The target is a bacterial DUF6285 domain-containing protein.

Target sequence: MQDRPTVLELLREVERFLQELASSLEGGRRFQALVAANAVRIVMRELEGEEDQLRQEWEALDRLLGPQPMPNLTSQLREGVKERLQELCRRINQGEADPSHPLREGIISFLWLLTRHKLQVNDPGWLERPRA

Starting binder sequence: DDKKIIKAEYKLFLKRAIDNFSNDDDDDDDKKILKLLKKMLKAFDKGDYKKLKKLEKKVRKKVEDIKDPLKKLSVYALFAIIPE

This is the structural model for those sequences.
């Protein structure tokens, strides 16, 4: 059951206020207001995308480590992904990402997935830059 | 040109690792690793790959002290793609 206003609706109002405040300020205070507005946008992107990113990470871990039932609750899914990341760390430490190892490219692709998800929250503009 | 792409990918991973370790946690081990990662970025930008690999060896000795799996994996990613 969702209550109104939702967390995202509250955060949108805070962000709007900070952007409006920045337009009436100058110098260092304007910069501080813009940084605060950007921090709110980062939090909003995390909340909006977390479940979908966790589901994608779980499915990628299934392909890499073998399938397991996906937890139904987002909190359980988050903890489950953390546990499977610990297993991946153990396998990397045992050499499964070493040159010539058959799992190396799959592990690198998964690490890229994690990096992409982080950028989608923190700096989505980086993902839009030309690579050439 | 594959070398240019590999360098861009490594720098991105290194910057993301630095960001991951730049949180407000007061973990002393994380602070030591962050310092090493920042030195690695400086060495990479200068093209000093001998120093980069020496610094990586220091980070390897500390990686098992990292408590957060995402931080630990971000460091393992650097080990996997470090420039030759």
């Amino acid at each position: 059951m969702q209550d109104r206003p939702t967390v995202l609706e509250l955060l949108r109002e805070v962000e709007r206020f900070l952007q409006e405040l920045a337009s009436s300020l100058e110098g260092g205070r304007r910069f501080q207001a813009l940084v605060a507005a950007n921090a709110v946008r980062i939090v909003m992107r995390e909340l909006e995308g977390e479940e979908d990113q966790l589901r994608q990470e779980w499915e990628a871990l299934d392909r890499l480590l073998g399938p397991q039932p996906m937890p139904n609750l987002t909190s359980q899914l988050r903890e489950g992904v953390k546990e499977r990341l610990q297993e991946l760390c153990r396998r990397i430490n045992q050499g499964e990402a070493d040159p010539s190892h058959p799992l190396r490219e799959g592990i690198i692709s998964f690490l890229w997935l994690l990096t992409r998800h982080k950028l989608q929250v923190n700096d989505p503009g980086w993902l839009e830059r030309p690579r050439a | 040109d594959d070398k240019k792409i590999i360098k861009a990918e490594y720098k991105l991973f290194l910057k993301r690792a630095i960001d991951n370790f730049s949180n407000d946690d007061d973990d002393d081990d994380d602070k030591k690793i962050l310092k090493l990662l920042k030195k690695m970025l400086k060495a990479f930008d200068k093209g000093d790959y001998k120093k980069l690999k020496k610094l990586e060896k220091k980070v390897r000795k500390k990686v098992e002290d990292i408590k957060d799996p995402l931080k630990k994996l971000s460091v393992y990613a650097l080990f996997a793609i470090i420039p030759e």

All the structures and binding outcomes here come from computation, and none has been measured.

## Positions 9 and 76

If you try E9->V and Y76->V in the binder, what should you anticipate for binding? A predicted decline, so the starting design remains the baseline.

On the binder's first helix, E9 lies against the target's W112 and forms a salt bridge with its R131. On the fourth helix, Y76 touches the target's C89 and I92 and hydrogen-bonds to N93. Valine can make neither polar interaction, which may be the cost, though the mutant's placement is too uncertain to tell.

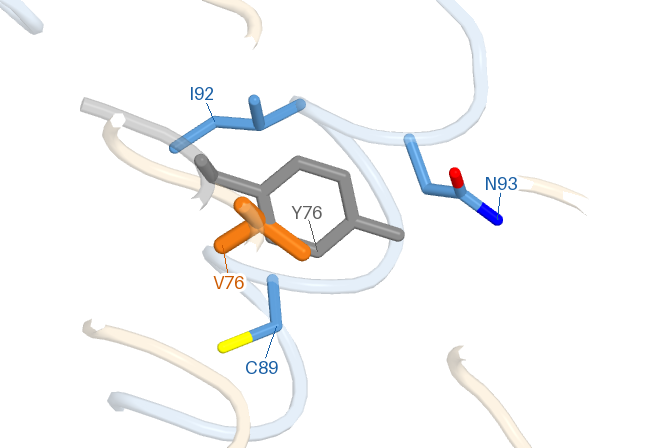
Y76->V near the target's C89, I92 and N93, with the old side chain in gray, the new one in orange and target residues in blue. Only one of the repeated predictions is pictured each time, with dashes for its possible hydrogen bonds; the discussion ignores those that don't recur across predictions.

## Positions 5, 13, 72 and 81

Would I5->M, F13->W, K72->E and I81->F tighten or loosen the grip on the target? Loosen it, according to the prediction.

In the baseline, F13 rests against the target's W112 and K72 against its C89, while I5 and I81 make little or no contact. The mutant has no reliable docked structure, so the decline can't be traced to any one mutation.

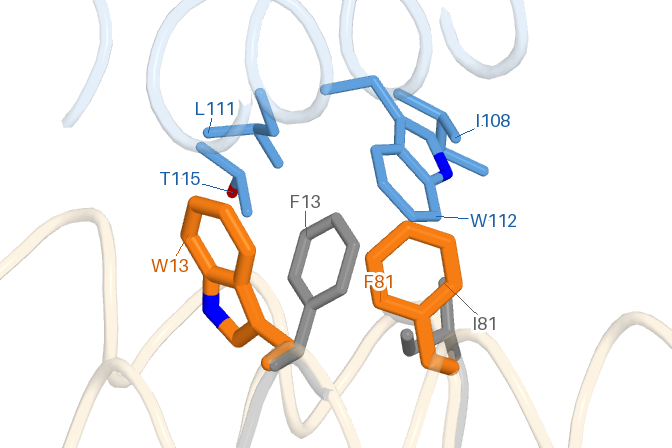
F13->W and I81->F, overlaid on the baseline's pose, near the target's I108, L111, W112 and T115.

## Position 12

After L12->F, does the binder bind more or less avidly? Less avidly, the prediction suggests.

The binder's L12 sits against the target's L119 and W126. Phenylalanine is also hydrophobic, but its larger, rigid ring may fit poorly there. With the mutant's position unresolved, that remains an inference.

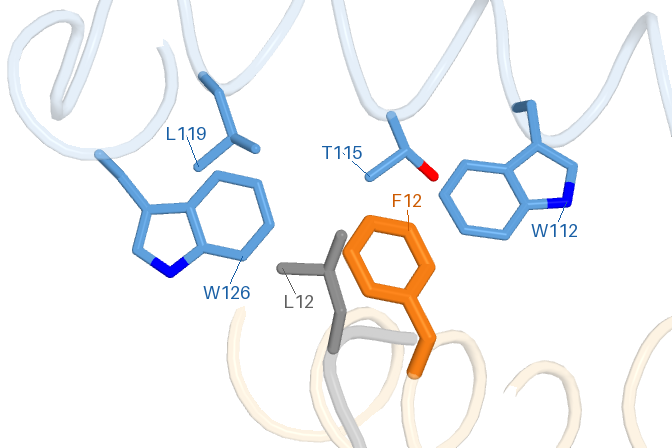
L12->F near the target's W112, T115, L119 and W126.

## Positions 69 and 77

Compared with the baseline, does the mutant with P69->M and A77->W have improved binding? No, predicted binding declines.

On the binder's fourth helix, P69 meets the target's Q86 and A77 meets its L111. Both replacements are bulkier and could crowd this face, but no dependable complex emerges to show it.

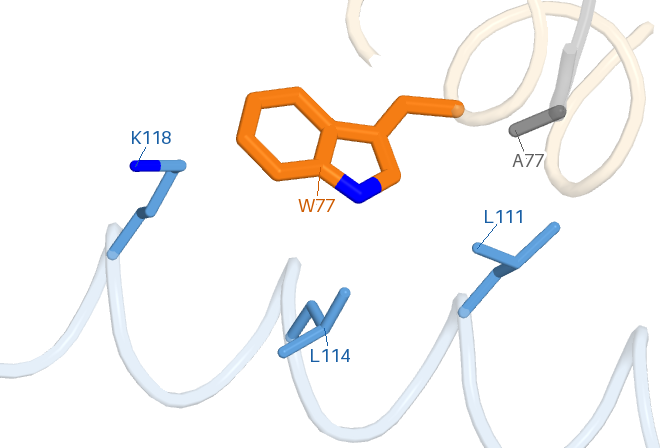
A77->W near the target's L111, L114 and K118.

## Position 9

Would E9->M count as an affinity-maturing mutation? No, it erodes predicted affinity.

Methionine could still lie against the target's W112, but it can't replace E9's salt bridge to R131. In this baseline, that loss may go uncompensated. The mutant can't be placed with confidence, so its new contacts are unknown.

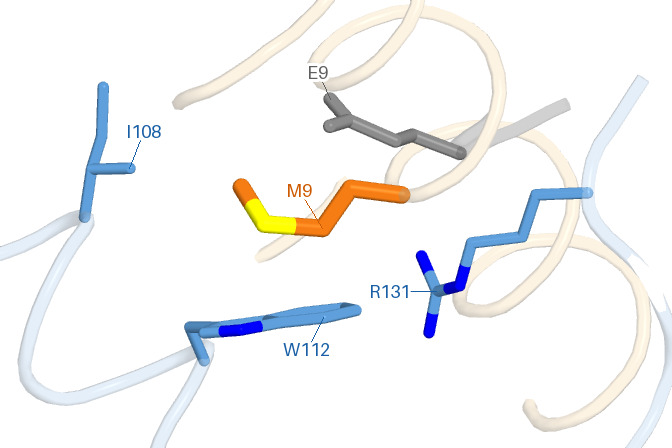
E9->M near the target's I108, W112 and R131.

## Position 80

What would you expect A80->I to do to binding? The prediction is a large improvement, and this mutant becomes the baseline.

At the end of the binder's fourth helix, A80 offers only a backbone hydrogen bond to the target's R104. Isoleucine keeps that bond and reaches the target's I92, A97 and I108, apparently filling a hydrophobic hollow that alanine leaves empty. At the helix's other end, P69 gains contact with the target's K82.

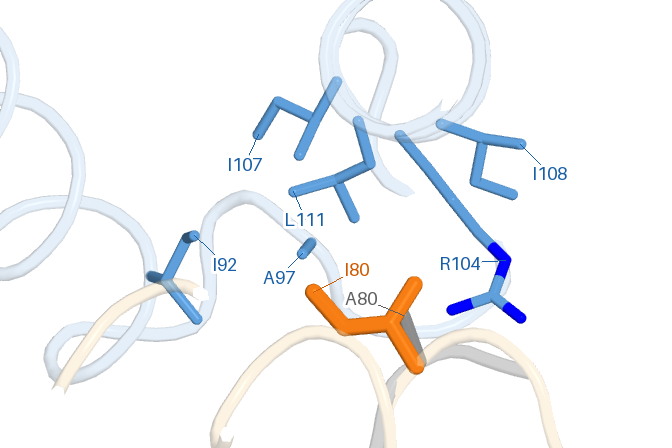
A80->I among the target's I92, A97, R104, I107, I108 and L111.

## Position 12 again

Would L12->S tighten or loosen the grip? It is predicted to loosen it greatly.

In this baseline, L12 touches the target's W112, T115, L119 and W126. Serine keeps only W112. It is probably too small to cover this surface, and it makes no new polar interaction in return.

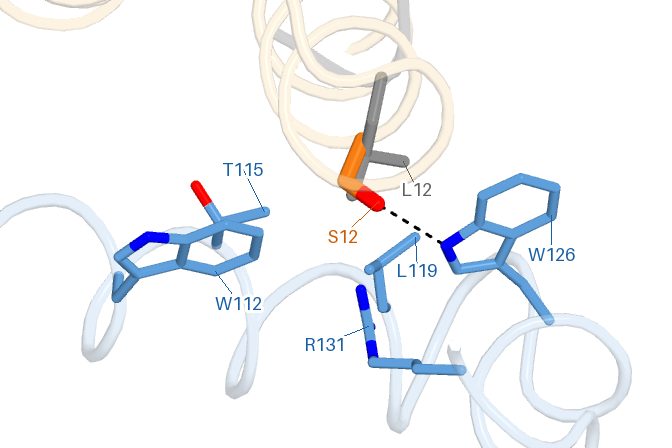
L12->S near the target's W112, T115, L119, W126 and R131.

## Positions 9, 13, 77 and 80

With E9->S, F13->V, A77->D and I80->L, does the binder hold on more or less avidly? Far less avidly, by the prediction.

The first two mutations shrink side chains that touch the target's W112. A77->D puts a charge where the binder meets the target's hydrophobic L111, and I80->L reshapes the side chain lying against its I92, A97 and I108. Any of these could hurt, and the mutant's docking is too doubtful to separate them.

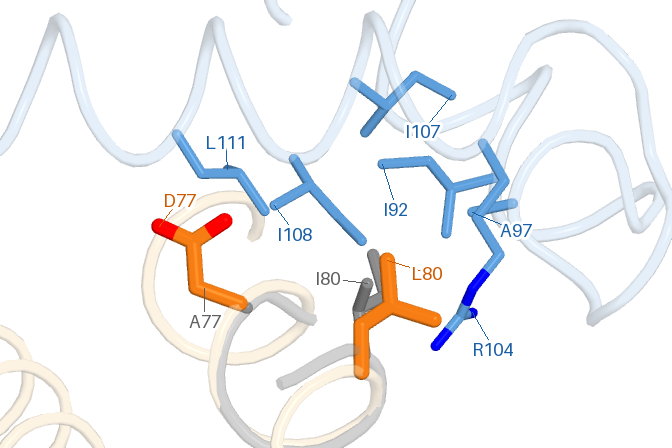
I80->L and A77->D, overlaid on the baseline's pose, near the target's I92, A97, I108 and L111.

## Positions 12, 64, 68 and 69

Does the mutant carrying L12->E, E64->N, D68->R and P69->L improve on the baseline? No, predicted binding falls sharply.

D68->R reverses the charge in a salt bridge with the target's K82, which plausibly turns attraction into repulsion. But the other mutations also alter contact residues: L12 by the target's W126, E64 by its N93 and P69 by its K82, L85 and Q86. Without a trustworthy structure, the cause stays open.

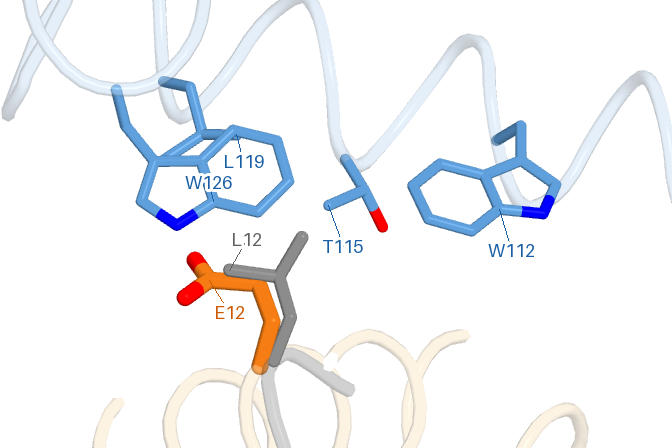
L12->E, overlaid on the baseline's pose, near the target's W112, T115, L119 and W126.

## Position 69

Is P69->V an affinity-maturing mutation? No, computed affinity drops.

Valine touches the same target residues as proline, K82, L85 and Q86, although the binder's Y76 loses its packing against the target's N93. The contacts explain little here. Proline's rigid ring may help set the start of the fourth helix.

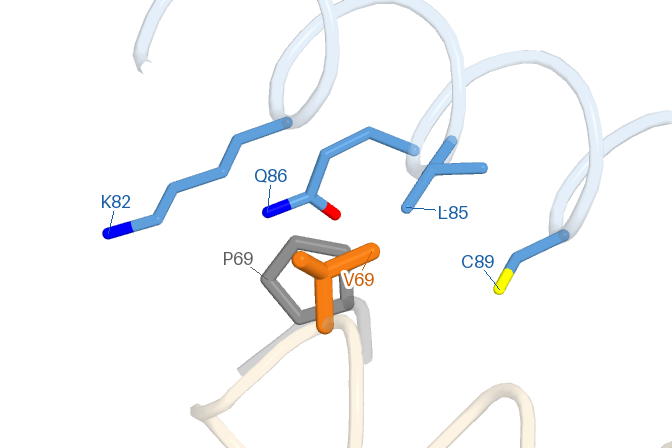
P69->V near the target's K82, L85, Q86 and C89.

## Positions 5, 9, 13 and 64

If you combine I5->V, E9->D, F13->H and E64->Q, what outcome would you anticipate? A decline in predicted binding.

The mutant gains polar contacts: D9 forms a salt bridge with the target's R131, H13 hydrogen-bonds to its T115, and Q64 to its N93. However, position 13 loses the target's L111, Y76 loses its hold on N93, and V5 makes no lasting contact. The new bonds seem not to repay the losses.

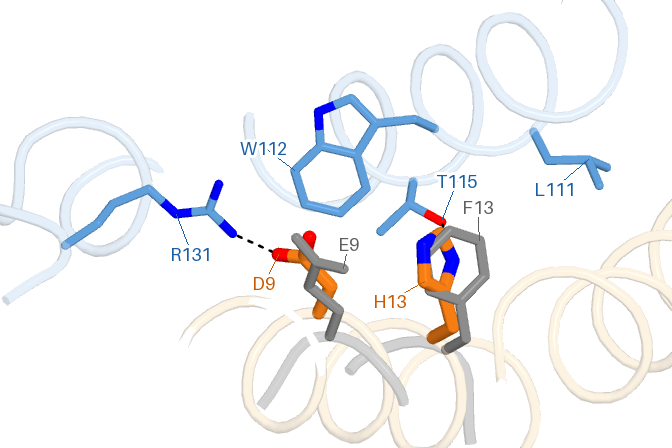
F13->H and E9->D near the target's L111, W112, T115 and R131.

## Positions 16, 76, 80 and 81

Would R16->D, Y76->N, I80->Y and I81->V tighten or loosen the grip? Loosen it considerably, in the modelling.

Y76->N removes the ring that lies along the target's C89, I92 and N93, and I80->Y puts a bulky ring where isoleucine fits. Either might outweigh any relief from moving R16's positive charge away from the target's K118. I81 only grazes the target. No convincing complex is found to test these ideas.

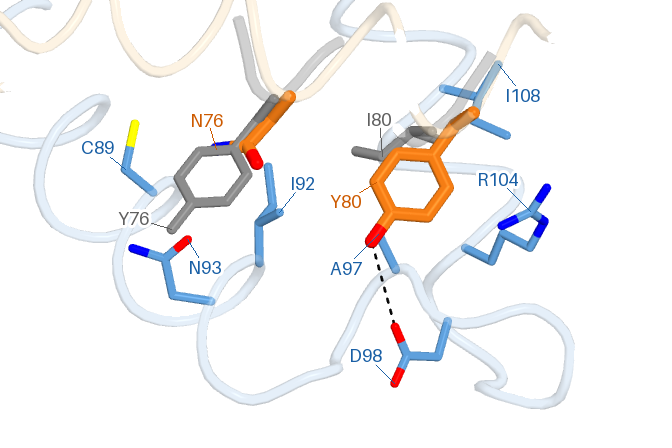
I80->Y and Y76->N near the target's C89, I92, N93, A97 and I108.

## Positions 11 and 70

After K11->E and L70->Y, is binding more or less avid? More avid, as predicted, and both mutations enter the baseline.

The binder's L70 only brushes the target's L85 and L114. Tyrosine settles against both, reaches K82 and hydrogen-bonds to E57, so its ring and hydroxyl each find a use. The binder's R16 and L73 also gain contact with the target's L119 and L114, respectively. Position 11 has no stable contact before or after, which points toward tyrosine, though neither mutation is tried alone.

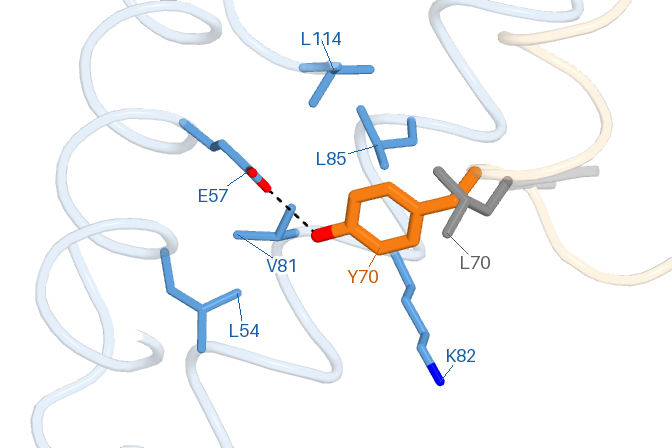
L70->Y among the target's L54, E57, V81, K82, L85 and L114.

## Positions 20, 67, 73 and 80

Set against the baseline, do N20->L, K67->L, L73->A and I80->R improve binding? No, the prediction is much worse.

N20 and K67 are at the fringe of the interface, but L73 nestles among the target's L85, L88, C89, L111 and L114. Alanine would leave a gap there, and arginine at 80 brings a charge to a hydrophobic site. These are the likely culprits, although the mutant's arrangement on the target is unclear.

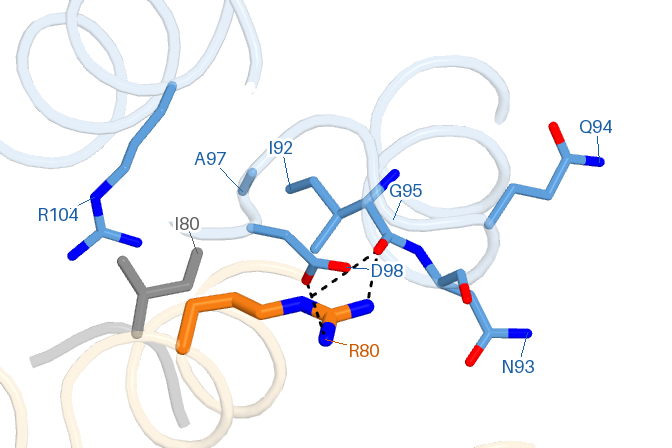
I80->R near the target's I92, N93, A97, D98 and R104.

## Positions 9, 12, 16 and 41

Would E9->M, L12->D, R16->N and L41->F together mature affinity? Yes, predicted affinity rises, and all four are carried forward.

D12 trades leucine's hydrophobic contacts for a hydrogen bond to the target's W126 and salt bridges with its R129 and R131. M9 adds the target's I108 to W112, N16 adds T115 to L119, and F41 now reaches W126 from the second helix. The binder's E11 also engages W126 and R129, while Y70 loses its contact with the target's K82 and its hydrogen bond to E57.

E9->M was unfavorable alone in the starting design, and may be acceptable now because D12 pairs with R131. Still, no single mutation can take the credit.

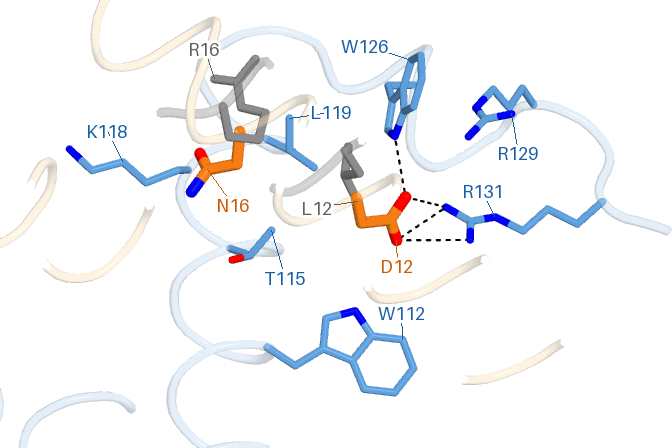
L12->D and R16->N near the target's T115, L119, W126, R129 and R131.

## Positions 11, 15, 16 and 64

What would you anticipate from E11->Y, K15->H, N16->W and E64->Q? Essentially no change in predicted binding, so the baseline stands.

The mutant gives up the salt bridges from E11 to the target's R129 and from K15 to its D123. In exchange, H15 hydrogen-bonds to D123, Q64 hydrogen-bonds to the target's N93, and W16 spreads across its L111, L114, T115 and K118. Gains and losses may cancel, or each may matter little.

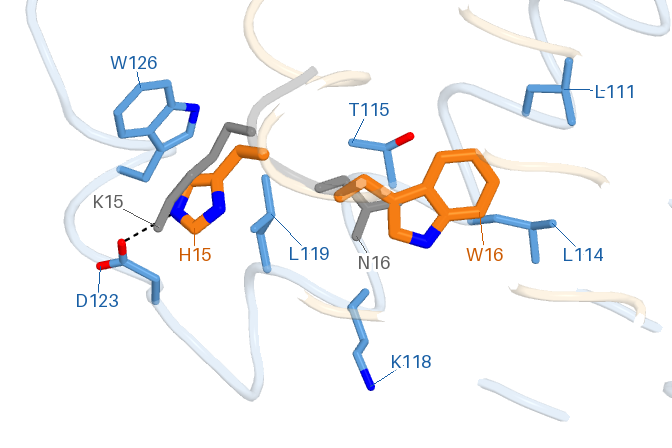
K15->H and N16->W near the target's L111, L114, T115, K118, D123 and W126.

## Position 19

Would D19->L tighten or loosen the grip? Tighten it, the prediction says, making this the new baseline.

On the binder's first helix, D19 sits close to the target's D123, another negative charge. Leucine removes that likely repulsion and lies against the target's K118 and N122. The binder's N16 also gains a hydrogen bond to the target's T115, and Y70 recovers its bond to E57.

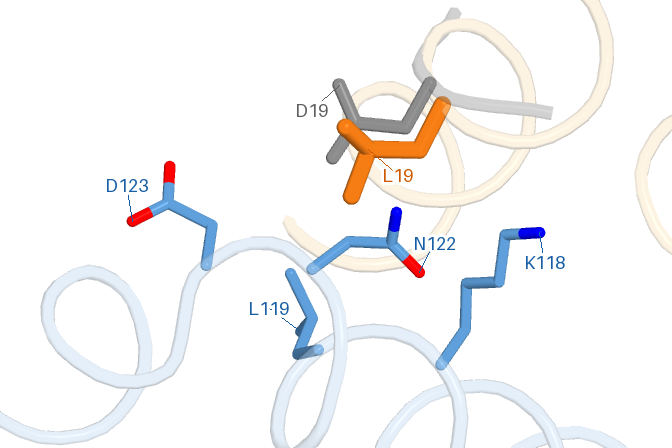
D19->L near the target's K118, L119, N122 and D123.

## Position 11

After E11->I, does the binder bind more or less avidly? Apparently neither, as predicted binding looks unchanged and E11 stays.

Isoleucine keeps the contact with the target's W126 but drops the salt bridge to R129. That bridge seems dispensable, perhaps because the binder's D12 also pairs with R129.

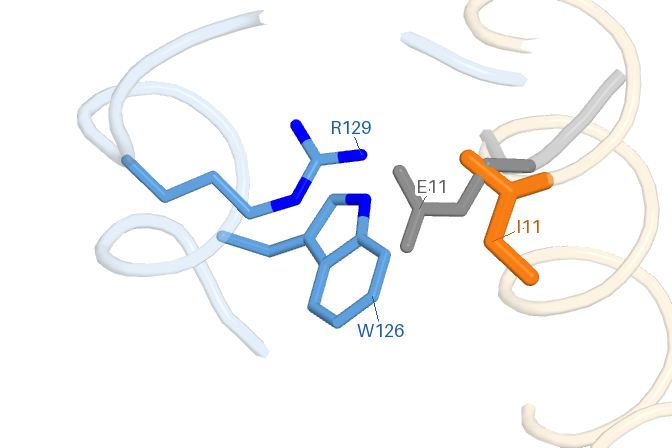
E11->I near the target's W126 and R129.

## Position 15

Does the K15->E mutant bind better than the baseline? No, predicted binding is on a par, and K15 stays.

Lysine touches the target's L119 and W126 and forms a salt bridge with D123. Glutamate keeps only the W126 contact and puts a like charge near D123. The contacts don't explain why this costs so little.

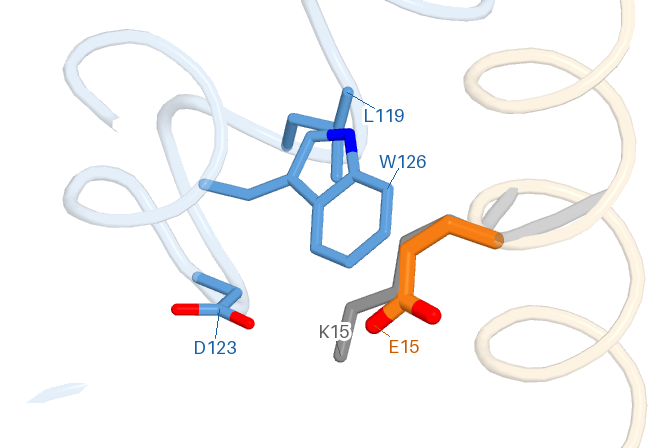
K15->E near the target's L119, D123 and W126.

## What this target wants

The best design is the D19->L mutant, which also carries E9->M, K11->E, L12->D, R16->N, L41->F, L70->Y and A80->I. Its predicted binding is far better than the start's, and its modelled interface is confident.

Final binder sequence: DDKKIIKAMYEDFLKNAILNFSNDDDDDDDKKILKLLKKMFKAFDKGDYKKLKKLEKKVRKKVEDIKDPYKKLSVYALFIIIPE

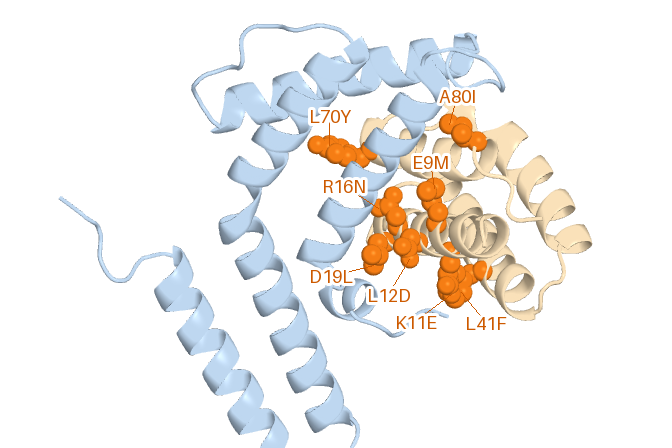
The final complex, with the target in pale blue, the binder in pale orange and side chains that differ from the start as orange spheres.

On the binder's fourth helix, the predictions favor well-fitted hydrophobic side chains. The clearest case is isoleucine at 80, against the target's I92, A97 and I108. The best design also has leucine at 73 by the target's L85 and L111, alanine at 77, proline at 69 and tyrosines at 70 and 76, with Y70 hydrogen-bonding to the target's E57.

On the first helix, they favor a mix: methionine at 9 and phenylalanine at 13 against the target's W112, asparagine at 16 by its T115, and leucine at 19 by its K118 and N122. Aspartate at 12 pairs with the target's R129 and R131, and F41 meets its W126. The residues at 9, 12, 16 and 41 are supported only as a set, while 11 and 15 tolerate substitution.

The predictions argue against serine or phenylalanine at 12, valine at 69 and a return to aspartate at 19. With less certainty, since these come from combined mutations, they also discourage shrinking 13, 73 or 76 and putting charged or bulky side chains at 77 or 80.